# Mutating a nanobody against 5-formyltetrahydrofolate cyclo-ligase

The target is 5-formyltetrahydrofolate cyclo-ligase from Bittarella massiliensis: MAEKAVSKKEARERARSYRQGLRPGPKNKMDTAIARGFFEGAGGDERGAALYYSLPQEVDTRRIMRRLLAEGKRVYLPQTSPAGKMRMVRFEGSRQLAKGPYGILEPTGSTVLDKRMALPILVPGLAFDRRGHRVGYGGGYYDRYLKNYPGLKVGLCYEACLLDEIEVDPWDQPVDILLTERGEYAAKR

The starting binder is a 124-residue nanobody: QVQLQESGGGLVQAGGSLRLSCAASEHIFGVFPVGWFRQAPGKEREFVAAIKVIGGTTYYADSVKGRFTISRDNAKRTQYLQMSSLKPEDTAVYYCAASFNEYGLSDPGEYDYWGQGTQVTVSS

Computed backbone of the complex, before any changes:
Amino acid sequence: MAEKAVSKKEARERARSYRQGLRPGPKNKMDTAIARGFFEGAGGDERGAALYYSLPQEVDTRRIMRRLLAEGKRVYLPQTSPAGKMRMVRFEGSRQLAKGPYGILEPTGSTVLDKRMALPILVPGLAFDRRGHRVGYGGGYYDRYLKNYPGLKVGLCYEACLLDEIEVDPWDQPVDILLTERGEYAAKR
Amino acid sequence: QVQLQESGGGLVQAGGSLRLSCAASEHIFGVFPVGWFRQAPGKEREFVAAIKVIGGTTYYADSVKGRFTISRDNAKRTQYLQMSSLKPEDTAVYYCAASFNEYGLSDPGEYDYWGQGTQVTVSS
């Protein structure tokens, strides 16, 4: 019998429970595999990528960021604007980081990513489903940013946080690719 | 391009002090975790100290705890290892190293880039 779509609340609860139980060793192994998968795929773009500055319990994008910088590629990170909107700003080194409105490190530079560059973008989420839909921490910043985004949208999550189907809202913007420690999946449309 | 360069080594009497510096490329400093290791002749490279990027937590090998202090100078984009109360057993080539991740910072196998090393010799 096919499983019914889960609510966003249930998806969050499952994902948080999994992440809270995740030990540093197993997490490091999975983060290593995800980073390898990225560089074997969308991370081959010579221009660079947009990504996020991960929190400790998230998929570790900081190692991805570091490797992009070491390869001389462009890195863009999210910045909350004064109007409460999100934009992607070029990041080149630690002097360009400061705490933002939510206590999270954000870039302080002024070079905003032109979406027409169509760079691959790494998208955070607590959970994803096979259709590329996600449940985040709230606020809707990525749904607003990703609307009409022309580049490849890559959702990063652990396999345990990838569900068959999550209930969605009309404004939700799906990703194109789901990348876990077990591999890359094209989102089912 | 990752570049790390140690300096500040030399000859010092037991009980003395030295400060080692690790200069890093702009895109490395404060972005990559940096650790210090040392290697005496005929011995394996051993952990000395490291500092996490997030939170700034410092870690020290038991053999140097209380005598060595790791720190950062953001204006100069340099990490320092302040060594005090030096002993002949501290004689070694000291290396700074940078890692893509913050897991296992006491394990030299977790580091991806290494400096050339600087000699510290502590005489009796």

The site centers on a target helix carrying R62, R63, R66, R67, L69 and A70, flanked by a helical patch at P24, G25 and N28 and a loop from F91 to S94. Arginine offers both a charged tip for polar bonds and a hydrocarbon stem for packing. The binder approaches mainly through its CDR1 and CDR3 loops.

All structures and changes in binding described here are computed, not measured. Numbering is sequential along each chain and follows no antibody scheme. Each step mutates the current lead, the best design so far.

## Step 1: V31S and F32L

Binder V31 packs against target F91, G93 and S94 and makes a backbone hydrogen bond to target R66, on which binder F32 rests. The binder bearing V31S and F32L is predicted to fall far short of the starting design.

No reliable bound pose emerges. Both side chains shrink, so lost nonpolar packing is a plausible cause.

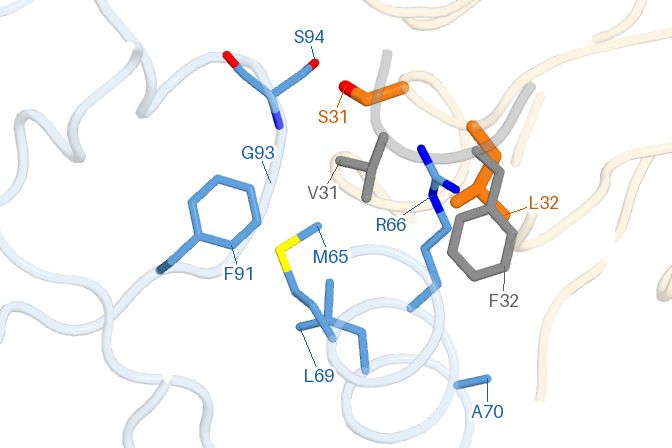
V31S and F32L are overlaid on the earlier pose near target R66, F91 and G93, with old side chains gray, new ones orange and target residues blue. These views use one predicted model apiece and draw its polar contacts as dashes; some don't hold up in repeat predictions, and the text doesn't count them.

## Step 2: G30W and Y103K

Binder G30 grazes target S94, while binder Y103 lies against target P24, G25 and N28. Once G30W and Y103K are made, the modelled interaction is severely undermined.

The binder cannot be placed with confidence. Tryptophan may crowd the loop, and lysine lacks the flat ring that covers the target patch.

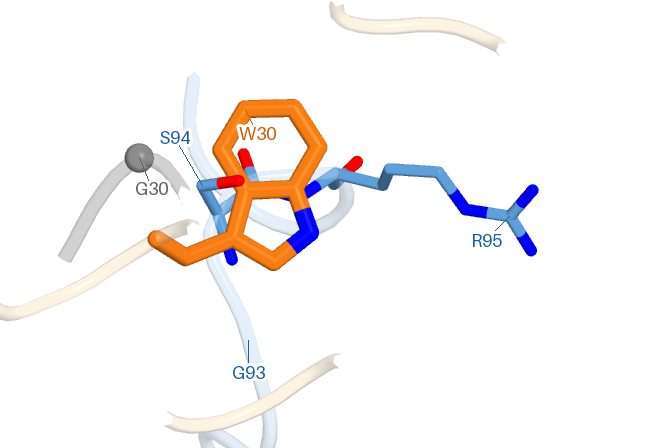
G30W is overlaid on the earlier pose beside target G93, S94 and R95.

## Step 3: V53L and I54W

In CDR2, V53 lightly touches target Y53 and R66, and binder I54 packs against target Y53 and R62. The predicted effect of V53L and I54W on binding is negative.

Binder L53 only brushes target R66, W54 packs against target L105 instead, and binder E102 loses its salt bridge to target R62. The added bulk may shift the binder away from that arginine.

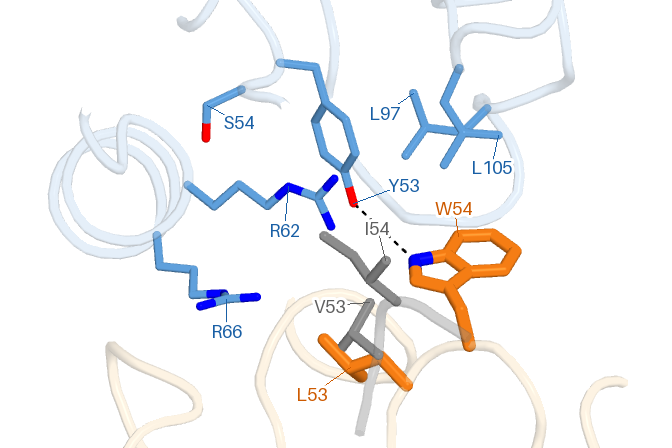
V53L and I54W appear with target Y53, R62, R66 and L105.

## Step 4: E102T and Y103Q

Binder E102 forms a salt bridge with target R62, and its neighbor Y103 covers target P24, G25 and N28. Under E102T and Y103Q, the interface is expected to become much weaker.

No dependable pose results, perhaps because a complementary charge and an aromatic surface disappear together. The starting design remains the current lead.

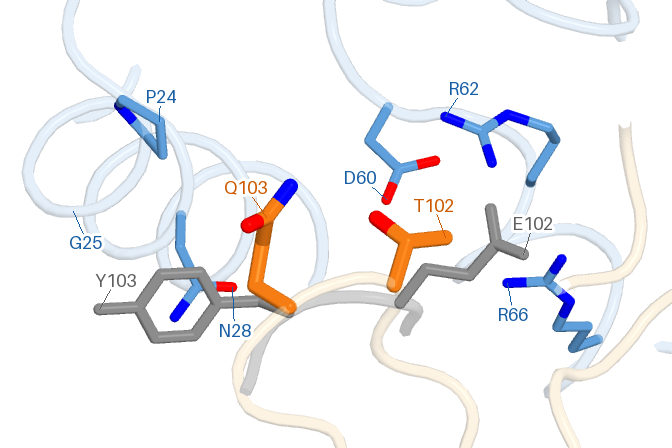
E102T and Y103Q are overlaid on the earlier pose near target P24, N28 and R62.

## Step 5: F100Y and N101S

Binder F100 packs against target R66 and R67, with a backbone hydrogen bond to R66, and binder N101 leans on target R63. The binder bearing F100Y and N101S is predicted to outperform the current lead, and both mutations are carried forward.

Y100 keeps those contacts and adds packing against target R63, to which binder S101 now hydrogen-bonds. Fuller engagement of that arginine may explain the gain, though neither mutation can be credited alone.

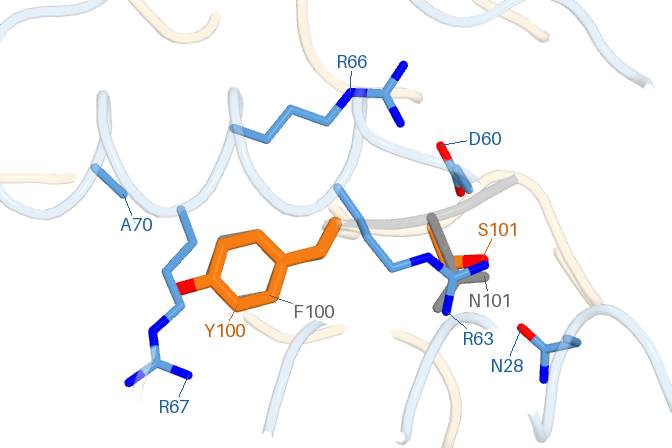
F100Y and N101S appear with target R63, R66 and R67.

## Step 6: F29W and S99R

Binder F29 makes a backbone hydrogen bond to target S94, and binder S99 just reaches target R66. Once F29W and S99R are made, the predicted interaction is badly undermined.

The bound arrangement is uncertain. A new arginine may be repelled by the target's arginine-rich helix, and the larger ring may disturb CDR1.

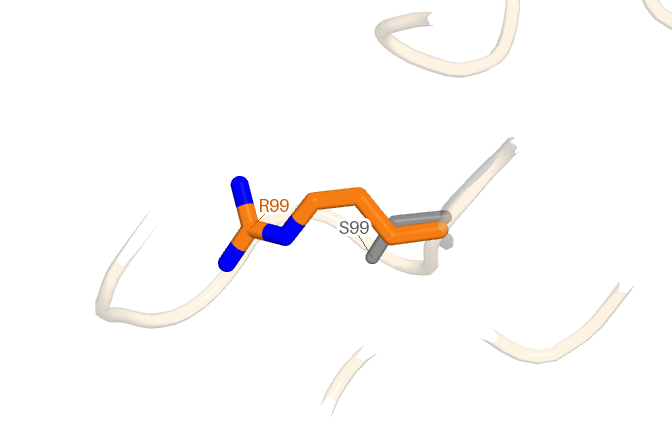
S99R is overlaid on the earlier pose, with no target residue close enough to draw.

## Step 7: S99E and S101W

Binder S99 grazes target R66, while binder S101 hydrogen-bonds to target R63. The computed effect of S99E and S101W on binding is strongly negative.

There is no reliable pose to inspect. Glutamate seems a natural partner for this helix, but any benefit may be outweighed by putting a bulky ring in place of a small hydrogen-bonding group.

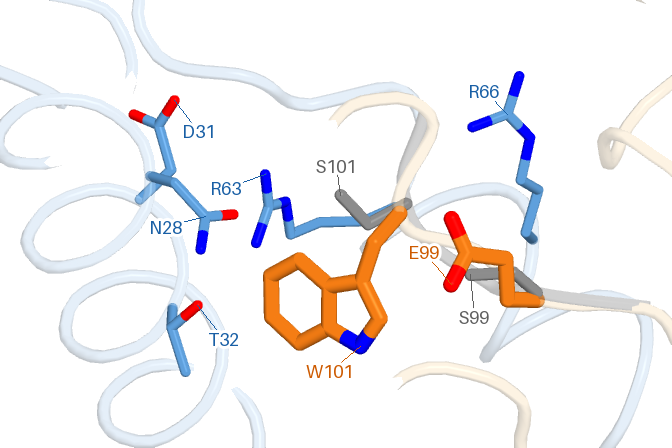
S99E and S101W are overlaid on the earlier pose near target N28, R63 and R66.

## Step 8: F32L and E102D

Binder F32 rests on target R66, and in the current lead E102 bridges to both target R62 and R66. Under F32L and E102D, the interface is predicted to become far weaker.

Its geometry is left unresolved. Both mutations look conservative, yet leucine gives up an aromatic face and aspartate has a shorter reach, either of which could loosen the hold on target R66.

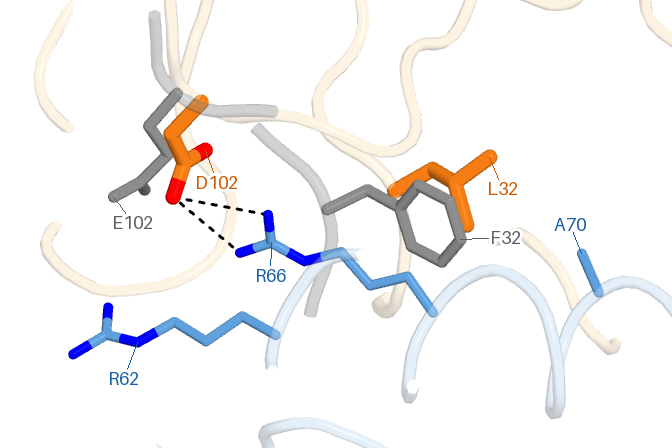
F32L and E102D appear with target R62, R66 and A70.

## Step 9: V31S and S101F

Binder V31 sits against target F91, G93 and S94 and bonds through its backbone to target R66, while binder S101 bonds to target R63. The binder bearing V31S and S101F is predicted to underperform the current lead by a wide margin.

No convincing pose is found. The chemistry may be mismatched twice, with a polar group at a packing position and a nonpolar ring replacing a hydroxyl.

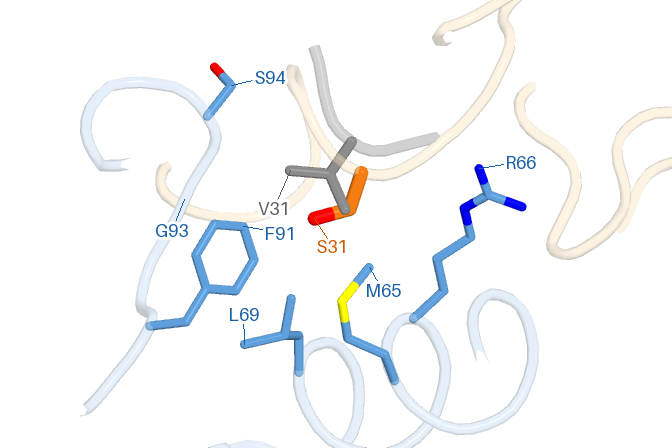
V31S is overlaid on the earlier pose near target R66, F91, G93 and S94.

## Step 10: E26I and Y100V

Binder E26 has no steady target contact, whereas Y100 packs against target R63, R66 and R67. Once E26I and Y100V are made, the modelled interaction is strengthened, and this becomes the current lead.

V100 retains that packing and the backbone bond to target R66, so a ring seems unnecessary here. Binder I26 brushes target L69 and A70, and binder Q1 gains a backbone-to-backbone hydrogen bond with A70. Binder H27 moves from target L69 to G93 and S94, and binder R77 no longer sits near the like-charged target R95. The gain may come from this broader resettling.

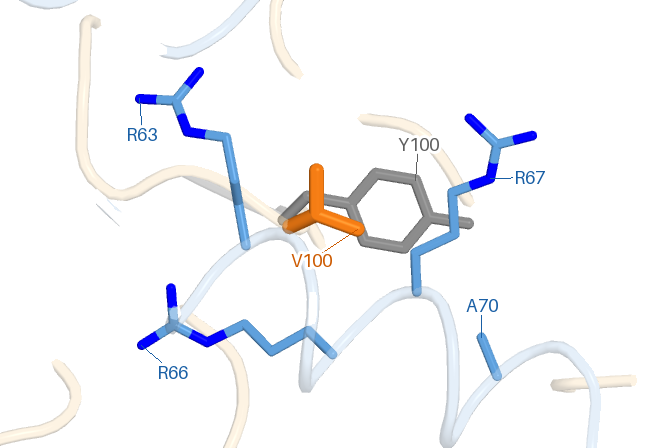
Y100V appears with target R63, R66, R67 and A70.

## Step 11: V31I and Y103V

Binder V31 now packs against target F91 and G93, and binder Y103 still covers target P24, G25 and N28. The predicted effect of V31I and Y103V on binding is sharply negative.

I31 keeps target R66 and G93 but loses F91, and V103 reaches only target N28. Binder H27 also leaves target G93, and binder S101 loses its bond to target R63. Packing on these flanks seems to require the proper shape as well as nonpolar character.

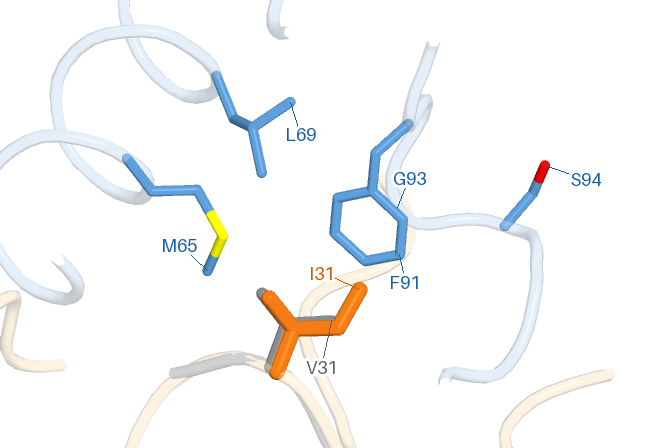
V31I appears with target F91, G93 and S94.

## Step 12: V100D and Y103S

Binder V100 lies along target R63, R66 and R67, and Y103 covers the patch around target P24. Under V100D and Y103S, the interface is expected to become much weaker.

No trustworthy pose remains. Despite its complementary charge, aspartate may suit the arginine stems poorly, and serine is probably too small to replace the ring.

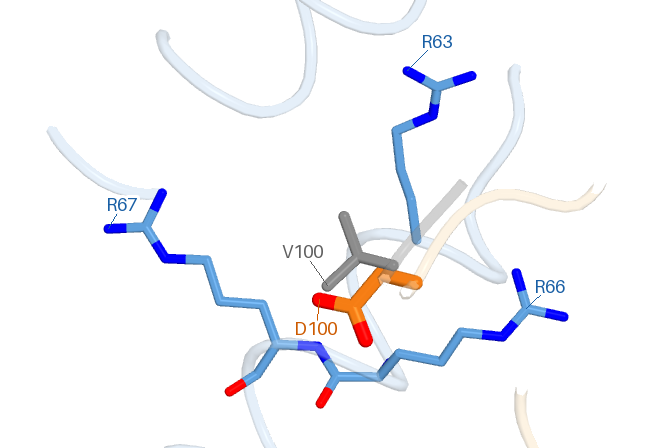
V100D is overlaid on the earlier pose beside target R63, R66 and R67.

## Step 13: E102T and Y103K

In the current lead, E102 pairs with target R66, and Y103 contacts target P24, G25 and N28. The binder bearing E102T and Y103K is predicted to underperform greatly.

Its placement is uncertain. Removing a negative charge and adding a positive one likely works against approach to the target's arginines.

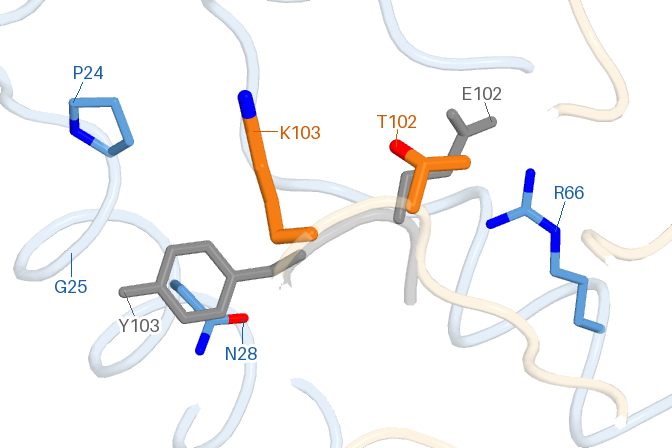
E102T and Y103K are overlaid on the earlier pose near target P24, G25, N28 and R66.

## Step 14: P33W and V100Q

Binder P33 and V100 both press on target R66, with V100 also meeting target R63 and R67. Once P33W and V100Q are made, the computed interaction is heavily undermined.

No clear binding mode emerges. Exchanging rigid proline for tryptophan could reshape CDR1, while glutamine brings a polar amide to a packing position.

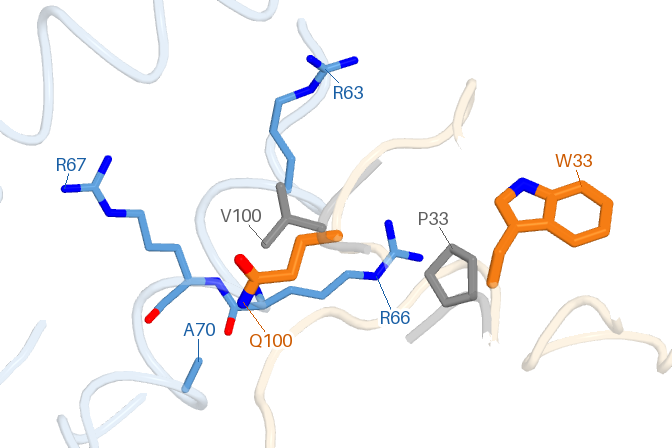
P33W and V100Q are overlaid on the earlier pose near target R63, R66 and R67.

## Step 15: I26V and V100S

Binder I26 skims target L69 and A70, and binder V100 packs against target R63, R66 and R67. The effect of I26V and V100S on predicted binding is strongly negative.

The pose is unreliable. Both mutations remove nonpolar surface, which may matter more at the closely packed position 100.

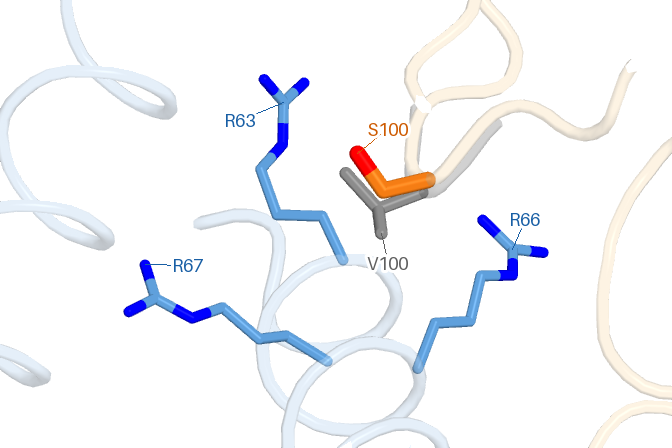
V100S appears with target R63, R66 and R67.

## Step 16: V34T and V100L

Binder V34 makes no lasting target contact, while V100 meets target R63, R66 and R67. Under V34T and V100L, the interface is predicted to become much stronger, and both mutations enter the current lead.

L100 packs against target R66 and R67 and keeps the backbone bond, while T34 still has no steady contact. Binder N74 gains a hydrogen bond to the backbone of target G93, and binder F32 loses a contact with target A70. Leucine may fit the arginine stems better, or threonine may adjust CDR1 indirectly, but the contacts do not explain so large a gain.

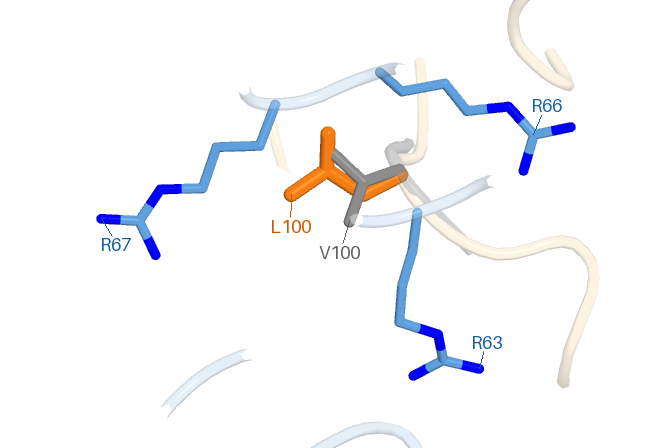
V100L appears with target R63, R66 and R67.

## Step 17: L100W and E102D

Binder L100 rests on target R66 and R67, and binder E102 again bridges to target R62 and R66. The binder bearing L100W and E102D is predicted to underperform the current lead.

W100 keeps leucine's contacts and adds target R63. D102 retains both salt bridges but lies near the like-charged target D60. That repulsion, or tryptophan's bulk, may outweigh the extra packing.

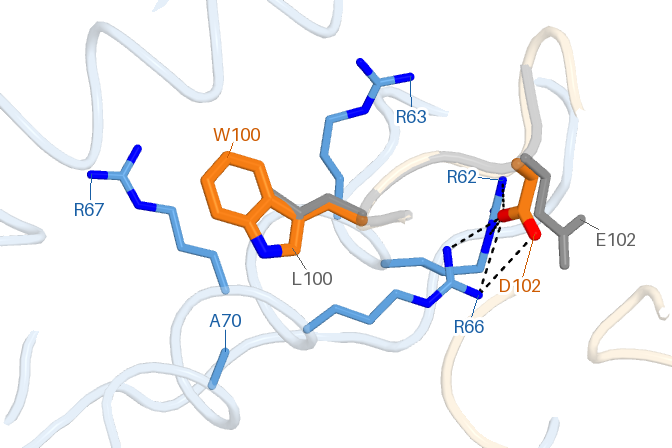
L100W and E102D appear with target R62, R63, R66 and R67.

## Step 18: F32L and L100Y

Binder F32 and L100 both pack against target R66, and L100 also meets target R67. Once F32L and L100Y are made, the modelled interaction is severely undermined.

No dependable pose is obtained. Tyrosine at 100 is accommodated in step 5, whereas every variant containing F32L fares very poorly. Suspicion therefore falls on losing the F32 ring, although that mutation is never tested alone.

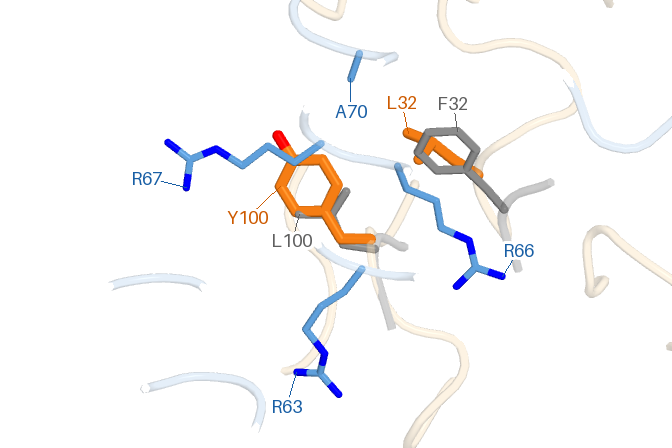
F32L and L100Y appear with target R63, R66, R67 and A70.

## The final design and what the target favors

The best design comes from step 16, carries E26I, V34T, F100L and N101S relative to the start, and is predicted to bind far better: QVQLQESGGGLVQAGGSLRLSCAASIHIFGVFPTGWFRQAPGKEREFVAAIKVIGGTTYYADSVKGRFTISRDNAKRTQYLQMSSLKPEDTAVYYCAASLSEYGLSDPGEYDYWGQGTQVTVSS

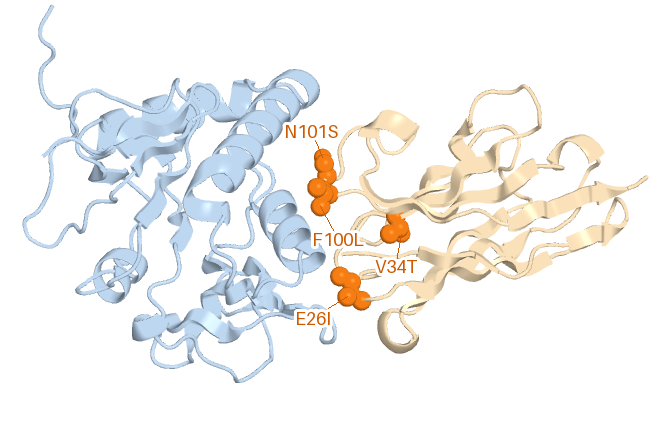
The final complex shows the target in pale blue and the binder in pale orange, with side chains that differ from the start as orange spheres.

The predictions favor a binder that surrounds target R66, using backbone hydrogen bonds from binder positions 31 and 100, packing from an aromatic F32 and a compact P33, and a glutamate at 102 that also reaches target R62. Binder position 100 does best with a medium-sized nonpolar side chain such as leucine, and 101 with a small hydrogen-bonding one facing target R63. On the flanks, the predictions favor valine at binder position 31 against target F91 and G93, and tyrosine at 103 across target P24, G25 and N28. Binder Q1, V2, H27, N74 and Y113 complete the rim.

Because mutations come in pairs, these individual preferences remain inferences. On the binder, the predictions argue against serine, aspartate or glutamine at 100, large rings at 33, 54 or 101, added positive charge in CDR3, and replacing V31, F32, E102 or Y103, even with residues that look similar.